The surface covered by this binder was a mostly helical patch on a bacterial HEPN domain-containing protein, where hydrophobic side chains lay among charged and polar ones. The binder was a nanobody of 113 residues. All structures and effects on binding were computed with a model, and none was measured.

Target sequence: MNLLTLEWVEKAEGDLVTARREYHARKSPNYDAVCFHTQQAAEKYLKAFLQERGNPIPRVHSLIELLAIISNHDASFMLIQADLNLMEGYGVQFRYPGFSADKAEAKAALLAAERVCSFVRVKLNL

Starting nanobody: DVQLQASGGGSVQAGGSLRLSCVASQNIVRKGIMGWYRQVPGSQRERVALIHEDRTSYAGSVEGRFTISRDNAKNSIYLQMNNLKPEDSAVYYCRAENSYVYWGQGTQVTVSS

The two are predicted to dock like this:
């Protein structure tokens, strides 16, 4: 596996660990942070896949744009489309004043990230 | 090495149903990316349905008519094909992916008008 690919994976796993810890925080959990870190984990795993394929790493943060690029090479990534859509929507929505994630939305984001990361780990032989 | 054995093909009239089965020789169905592909002579093999854990994906031409499922205890996947059309006629292949990609030998489906 490419060393740069491993760096992307390590950063993604760090985001996933942070999201899990924040979701399970006993006092004053920040559910917006859960949604943010789940989106970051998914983005980095998708970029890890592009890195391992030798594709240029696009300077985009949209999960949907990354999915479109990757699906041209491997249509099986459509299996995670719904998960990526969910995390992308929350990542945009909860950045603005007046919008905050609740526990159920944070849980949905965390489960979606777990499925995305599990899928990409298969693709990366992890 | 994973061996995939597909079965359940046959001939059926348009509007009919068939159920394909694929049994894996090793534990791959629970964590692997599993699916069905089909091929008509002279064409490329095309994706029909995929399953990974609790997520599924279908080709547009079969959505609503075909259902992929799995049985982890039997290390098997299935394709329920309803309302079959002549254009569904093909050799159907089981595919499994973990660290490697594995293909079954295929099973013929023939749908007559």
């Amino acid at each position: 596996m490419n060393l740069l690919t491993l760096e992307w994976v390590e950063k993604a796993e760090g985001d996933l660990v942070t999201a899990r810890r924040e979701y399970h925080a006993r006092k004053s959990p920040n559910y917006d942070a859960v949604c943010f870190h789940t989106q970051q984990a998914a983005e980095k795993y998708l970029k890890a896949f592009l890195q391992e394929r030798g594709n240029p790493i696009p300077r985009v943060h949209s999960l949907i744009e990354l999915l479109a690029i990757i699906s041209n090479h491997d249509a099986s990534f459509m299996l995670i489309q719904a998960d990526l859509n969910l995390m992308e929507g929350y990542g945009v929505q909860f950045r603005y004043p007046g919008f905050s994630a609740d526990k159920a939305e944070a849980k949905a984001a965390l489960l979606a990230a777990e499925r995305v990361c599990s899928f990409v780990r298969v693709k990366l032989n992890l | 090495d994973v061996q995939l054995q597909a079965s359940g093909g046959g001939s059926v009239q348009a509007g009919g149903s068939l159920r394909l089965s694929c049994v894996a020789s090793q534990n791959i169905v629970r964590k692997g990316i599993m699916g069905w592909y089909r091929q008509v002579p002279g064409s490329q093999r095309e994706r029909v349905a995929l399953i990974h854990e609790d997520r599924t994906s279908y080709a547009g031409s079969v959505e609503g008519r075909f259902t992929i499922s799995r049985d982890n205890a039997k290390n098997s996947i299935y394709l329920q094909m309803n309302n079959l059309k002549p254009e569904d006629s093909a050799v159907y292949y089981c595919r499994a992916e973990n660290s490697y990609v594995y293909w079954g030998q295929g099973t013929q489906v023939t749908v007559s008008s």

Residues are numbered sequentially along each chain, without an antibody numbering scheme. Each candidate was made from, and compared with, the best design so far, called the incumbent. Mutations always refer to the binder.

The first candidate carried Lys31Arg in CDR1, where the lysine only grazed the target's Val122. The mutation was predicted to render the binder no more or less sticky, and the starting design stayed. Arginine grazed Val122 too, so one long, positive side chain apparently served as well as another at this margin.

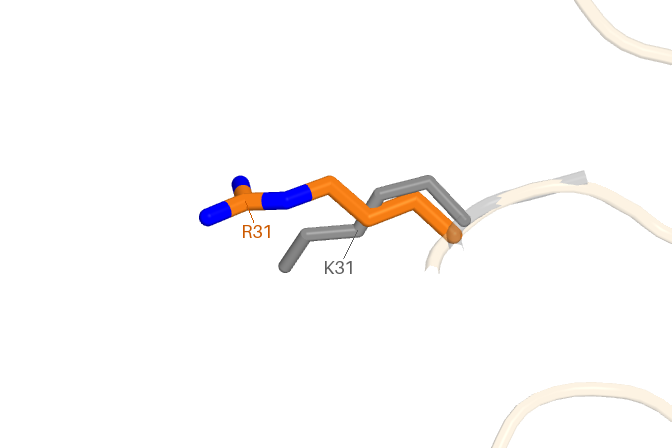
Lys31Arg, with no target residue near enough to draw; close-ups show the old side chain in gray, the new in orange and target residues in blue. Throughout, dashed lines are the polar contacts of just the one model drawn; the description keeps to bonds found in a majority of the models.

Asn98Thr changed a CDR3 residue that also just brushed the target's Val122. In the model it favored binding, and this candidate became the incumbent. Threonine made the same faint contact, which left the gain unexplained, although its branched side chain may have steadied the loop.

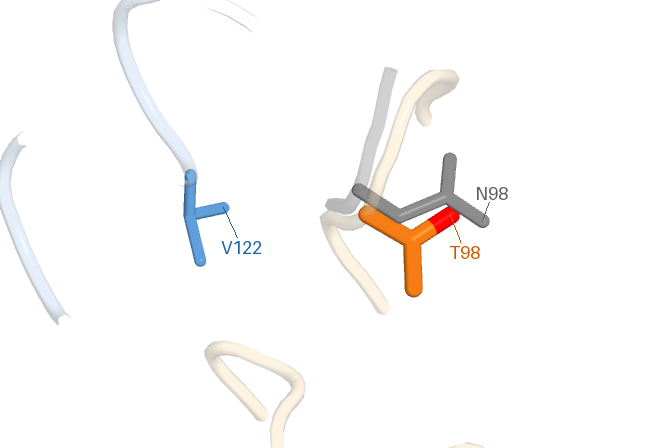
Asn98Thr beside the target's Val122.

Arg55Glu reversed a charge in CDR2. The arginine had rested against the target's Leu79 and Arg115 and formed a salt bridge with Asp83, despite the nearby positive charge of Arg115. With glutamate introduced, predicted affinity was compromised. The packing and the bridge were gone, and a negative charge now faced Asp83, probably turning attraction into repulsion.

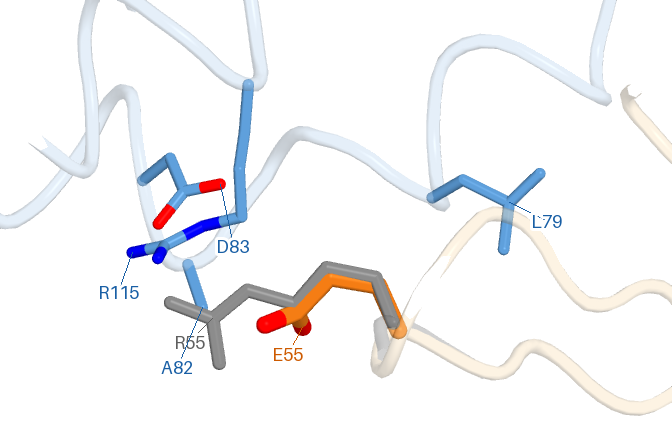
Arg55Glu with the target's Leu79, Ala82, Asp83 and Arg115.

Ser57Pro + Glu97Asp altered a serine lying against the target's Leu79 and a glutamate that both packed against and formed a salt bridge with its Lys123. The pair greatly weakened predicted binding, and the model could not place the binder reliably. Proline may have distorted the backbone, or the shorter aspartate may have fallen short of Lys123; the two effects could not be separated.

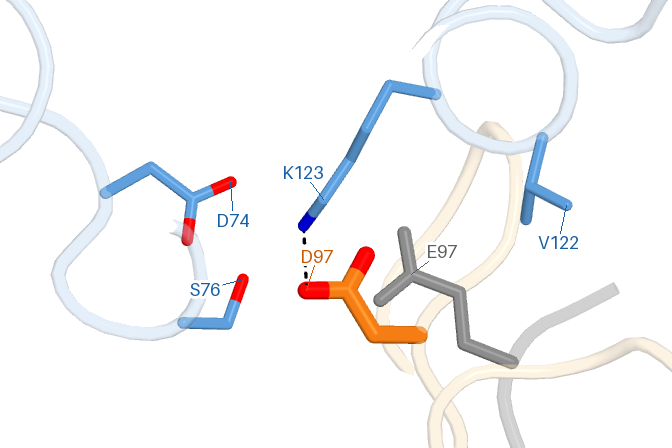
Glu97Asp with the target's Asp74, Ser76, Val122 and Lys123.

Ile33Thr replaced a CDR1 side chain nestled against the target's Phe119, Val122 and Lys123. It made for a far worse binder in the prediction, with no dependable bound structure. Threonine is branched like isoleucine but smaller and polar, so it probably covered this greasy patch poorly while bringing a hydroxyl into it.

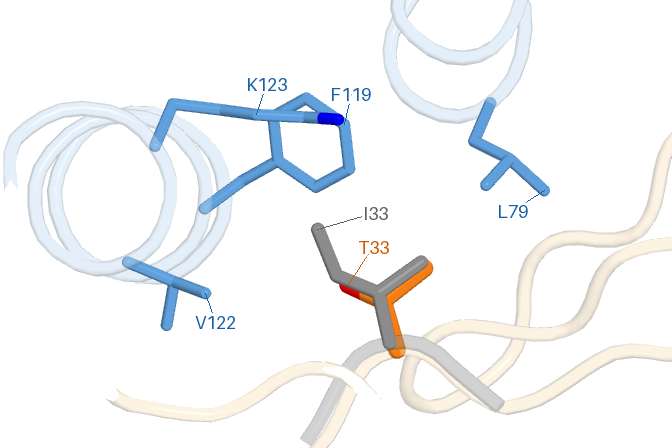
Ile33Thr among the target's Leu79, Phe119, Val122 and Lys123.

His52Met exchanged the CDR2 ring that leaned on the target's Ser118 and Phe119. The computed result was a much less sticky binder whose position on the target was uncertain. A flexible chain may have been a poor substitute for a flat, rigid ring beside Phe119.

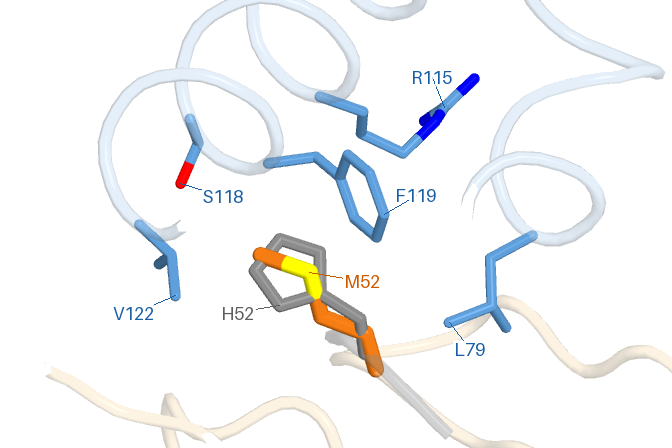
His52Met facing the target's Leu79, Arg115, Ser118, Phe119 and Val122.

Ser99Leu changed a CDR3 serine that was hydrogen-bonded to Asn125, in a loop of the target. The mutation strongly disfavored predicted binding, and no trustworthy complex emerged. Leucine could not have kept the hydrogen bond, but the greater problem may have been a bulky, nonpolar group at this polar edge.

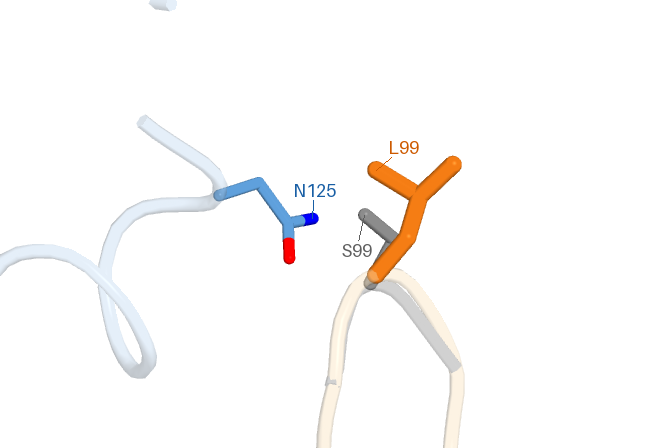
Ser99Leu next to the target's Asn125.

Ser57Asp gave a negative charge to the serine position that lay against the target's Leu79. Predicted affinity was conserved, and the Asn98Thr design remained the incumbent. Aspartate kept the Leu79 contact and found no charged partner, suggesting that either small polar residue could fit here.

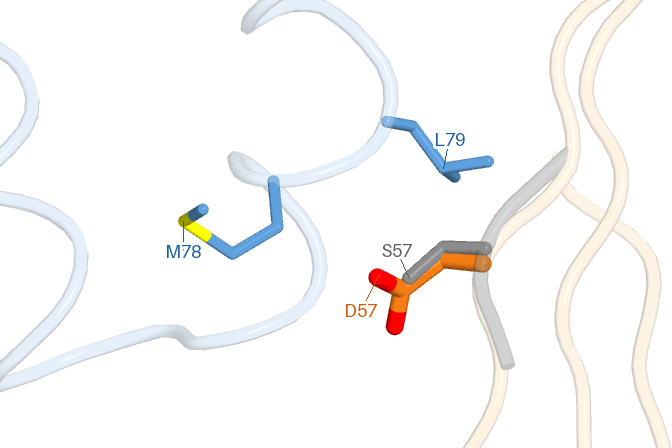
Ser57Asp near the target's Met78 and Leu79.

His52Phe + Arg55Phe put two phenyl rings into CDR2. The histidine had touched the target's Ser118 and Phe119, while the arginine had touched Leu79 and Arg115 and paired with Asp83. Together the mutations sharply weakened modelled binding and left the docking in doubt. Phenylalanine at 55 could not form the salt bridge, a plausible cost, but this candidate did not reveal either mutation's separate effect.

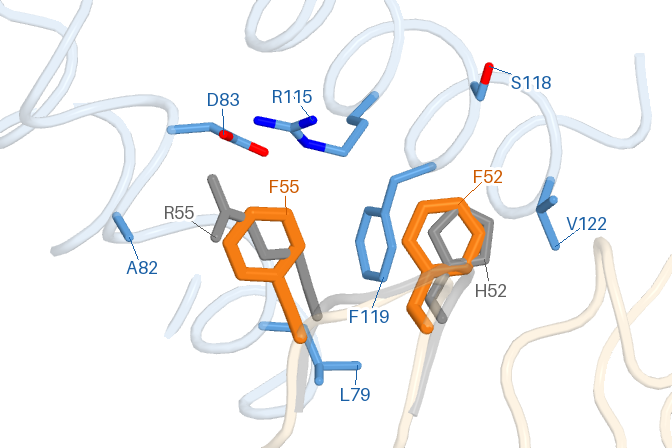
His52Phe + Arg55Phe with the target's Leu79, Asp83, Arg115, Ser118 and Phe119.

Leu50Val shortened a CDR2 side chain that sat against the target's Ser76 and Leu79. Against the target, it was predicted to make a far worse binder, and no convincing arrangement was found. Valine is also hydrophobic, so the likely issue was shape: it branches next to the backbone and lacks leucine's reach.

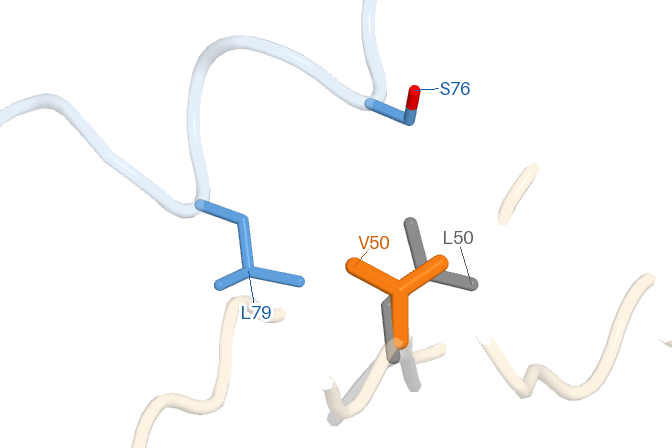
Leu50Val opposite the target's Ser76 and Leu79.

Lys31Tyr + Thr56Val changed two peripheral residues, which had lightly touched the target's Val122 and Leu79, respectively. The pair rendered the binder much less sticky in the model, with no well-defined binding position. Such faint contacts did not explain the loss. Either mutation might have disturbed the shape of its own loop.

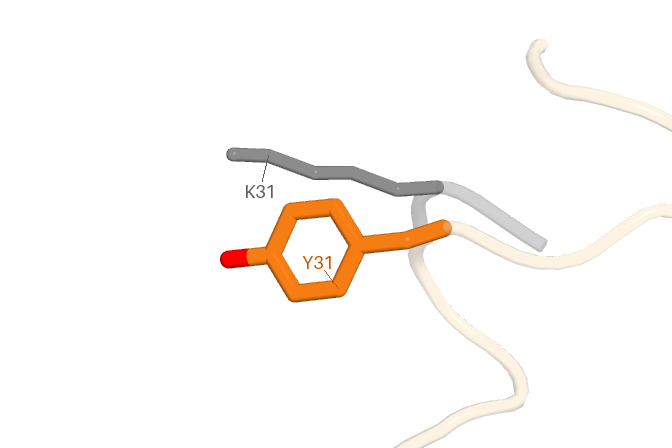
Lys31Tyr, with no target residue close enough to be drawn.

Leu50Pro returned to the leucine that packed against the target's Ser76 and Leu79. It disfavored predicted binding, though less severely than valine had. Proline retained Leu79 but lost Ser76, and the binder's Arg55 also lost its contact with Leu79. Both replacements thus suggested that leucine's length mattered, although it was unclear why proline cost less.

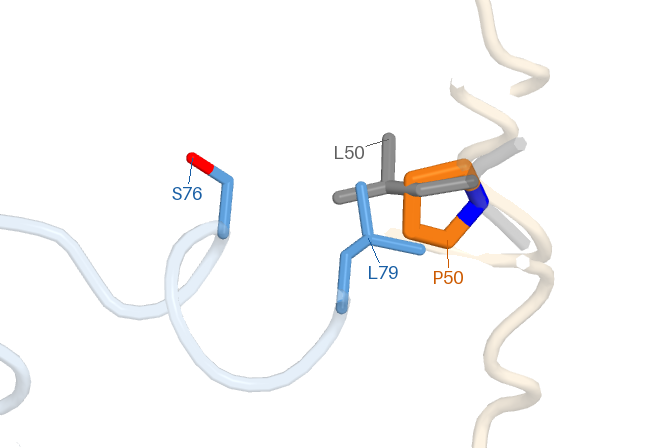
Leu50Pro with the target's Ser76 and Leu79.

His52Leu placed a branched aliphatic group where the histidine met the target's Ser118 and Phe119. Introduced into the binder, it badly compromised predicted affinity, and the complex could not be modelled with confidence. Taken with methionine, this implied that hydrophobicity alone did not replace the ring.

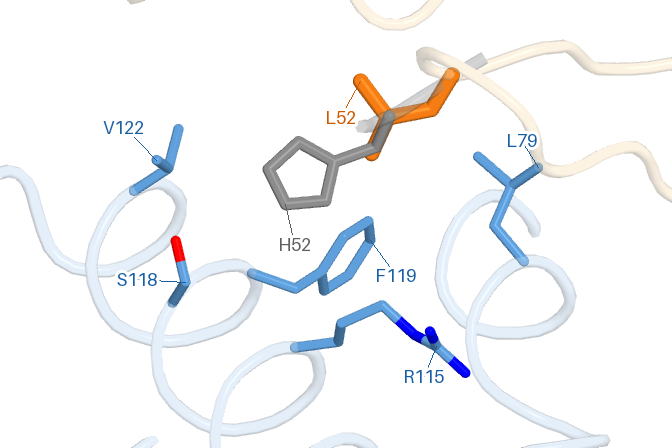
His52Leu amid the target's Leu79, Arg115, Ser118, Phe119 and Val122.

His52Phe + Ser57Asp combined changes to the histidine on the target's Ser118 and Phe119 and the serine on its Leu79. The pair greatly strengthened predicted binding and became the incumbent. Phe52 kept the histidine's partners and also reached Leu79, which Asp57 still touched. Elsewhere, the binder's Asp54 gained a salt bridge with the target's Arg115, while its Glu53 lost a hydrogen bond to Ser118.

Since Ser57Asp alone had been neutral, Phe52 appeared necessary for the gain, perhaps because a larger, nonpolar ring joined the Leu79 and Phe119 surfaces. It was never tried alone, however, so it may have needed Asp57. The result also cast suspicion on Arg55Phe in the earlier pairing.

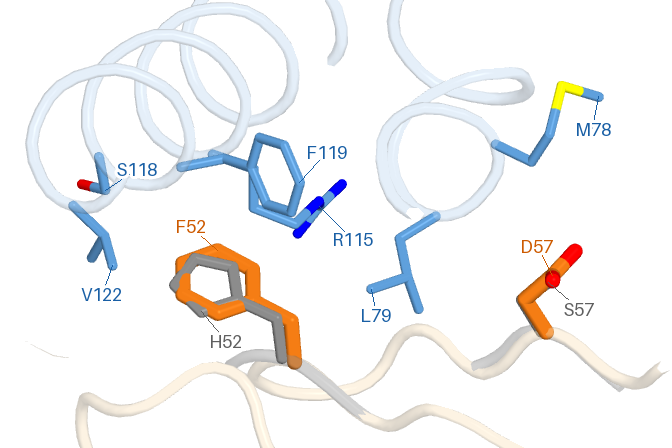
His52Phe + Ser57Asp with the target's Met78, Leu79, Arg115, Ser118, Phe119 and Val122.

Tyr100Arg altered a CDR3 residue with no lasting contact with the target. It made for a better binder in the prediction and took over as incumbent. Arginine made no persistent contact either, and the binder's Ser99 lost its hydrogen bond to the target's Asn125. The contacts did not account for the gain, but that bond was evidently dispensable.

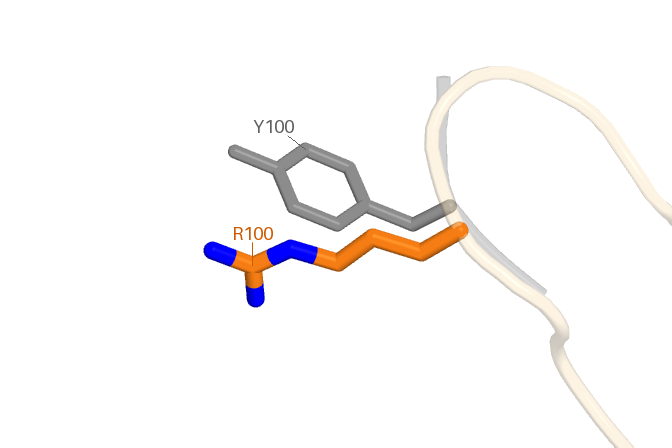
Tyr100Arg, with no target residue within drawing distance.

Thr56Ile enlarged a CDR2 residue that skimmed the target's Leu79. The mutation was expected to leave the binder less sticky, and it was dropped. Isoleucine likewise only skimmed Leu79, so the added bulk bought no packing. Threonine's hydroxyl, also absent from the earlier valine, may have helped support the loop.

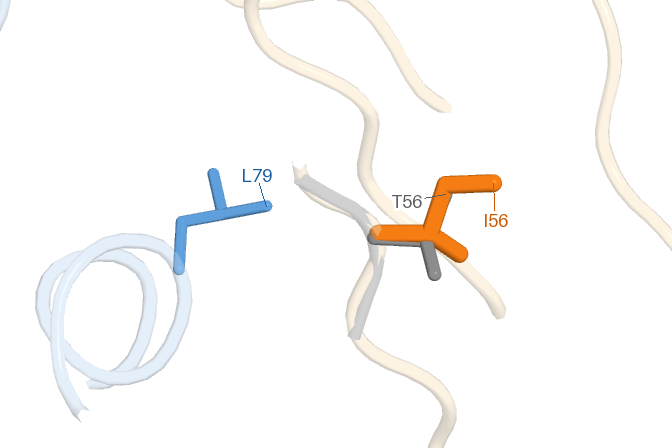
Thr56Ile alongside the target's Leu79.

Gly32Ser + Arg55Ser changed a CDR1 glycine without a stable target contact and the arginine that engaged the target's Leu79, Asp83 and Arg115. Together they disfavored computed binding. Ser32 still made no regular contact. Ser55 touched Leu79 and formed hydrogen bonds to its backbone and to Arg115, but the Asp83 salt bridge was gone. The new bonds may not have repaid that loss, though a cost from replacing the glycine could not be excluded.

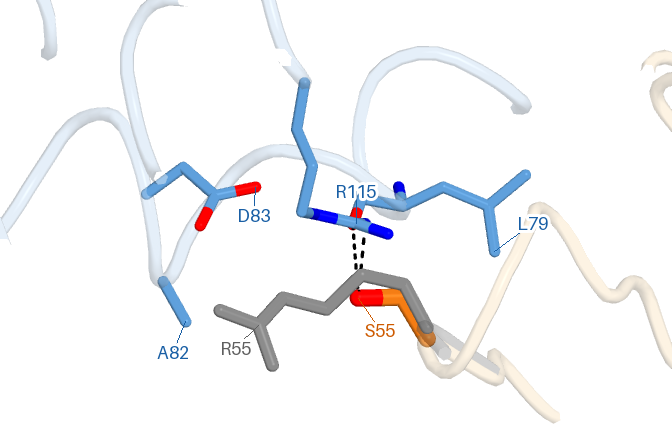
Arg55Ser with the target's Leu79, Ala82, Asp83 and Arg115.

Phe52Glu put an acid in place of the ring that now lay against the target's Leu79, Arg115, Ser118 and Phe119. Predicted affinity was severely compromised, and the model settled on no reliable complex. Although Arg115 offered an opposite charge, glutamate probably gave up the ring's packing and forced a carboxylate into largely nonpolar surroundings.

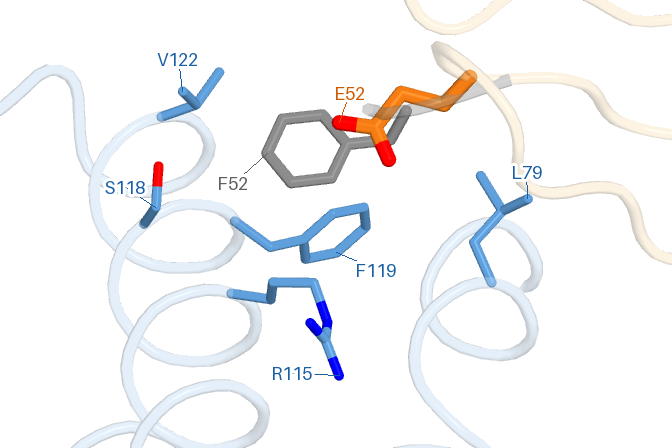
Phe52Glu against the target's Leu79, Arg115, Ser118, Phe119 and Val122.

Ser99Asp changed a serine that by now only brushed the target's Asn125. The mutation left predicted binding about as it was, and the incumbent stayed. Aspartate brushed Asn125 in the same way. Set beside the leucine result, this suggested that the position suited small polar residues without requiring a particular bond.

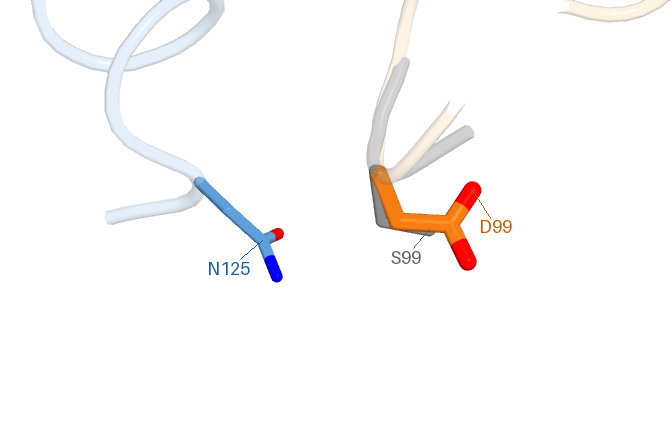
Ser99Asp beside the target's Asn125.

The best design overall carried His52Phe + Ser57Asp + Asn98Thr + Tyr100Arg. It was predicted to bind far better than the starting nanobody, with a confidently modelled interface.

Final nanobody: DVQLQASGGGSVQAGGSLRLSCVASQNIVRKGIMGWYRQVPGSQRERVALIFEDRTDYAGSVEGRFTISRDNAKNSIYLQMNNLKPEDSAVYYCRAETSRVYWGQGTQVTVSS

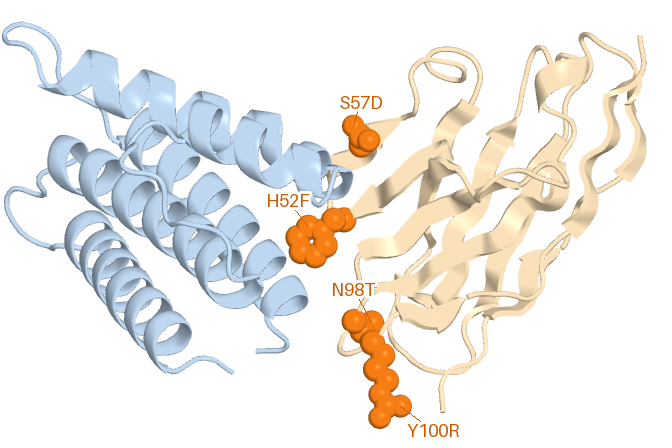
The whole final complex, with the target in pale blue, the binder in pale orange and side chains that differ from the start as orange spheres.

For this target, the predictions favored a closely fitted hydrophobic center. Binder position 33 called for a branched nonpolar residue, isoleucine, against the target's Phe119, Val122 and Lys123, and position 50 for leucine's reach toward Ser76 and Leu79. Position 52 preferred an aromatic ring. The best was phenylalanine, accompanied by Asp57, which spanned the target's Leu79, Arg115, Ser118 and Phe119.

Around that center, the predictions favored complementary charges. In the final model, the binder's Arg55 paired with the target's Asp83, Glu53 with Arg115, and Glu97 with Lys123. Arg55 had the most direct support, since Glu97 was changed only alongside another mutation and Glu53 never was. Small polar residues suited binder positions 57 and 99, while Thr98 and Arg100 helped for reasons the contacts did not reveal.

The predictions argued against shortening the side chains at 33 or 50, replacing the ring at 52 with an aliphatic or acidic chain, and setting a negative charge at 55 opposite the target's Asp83. They also discouraged adding hydrophobic bulk at the peripheral positions 56 and 99.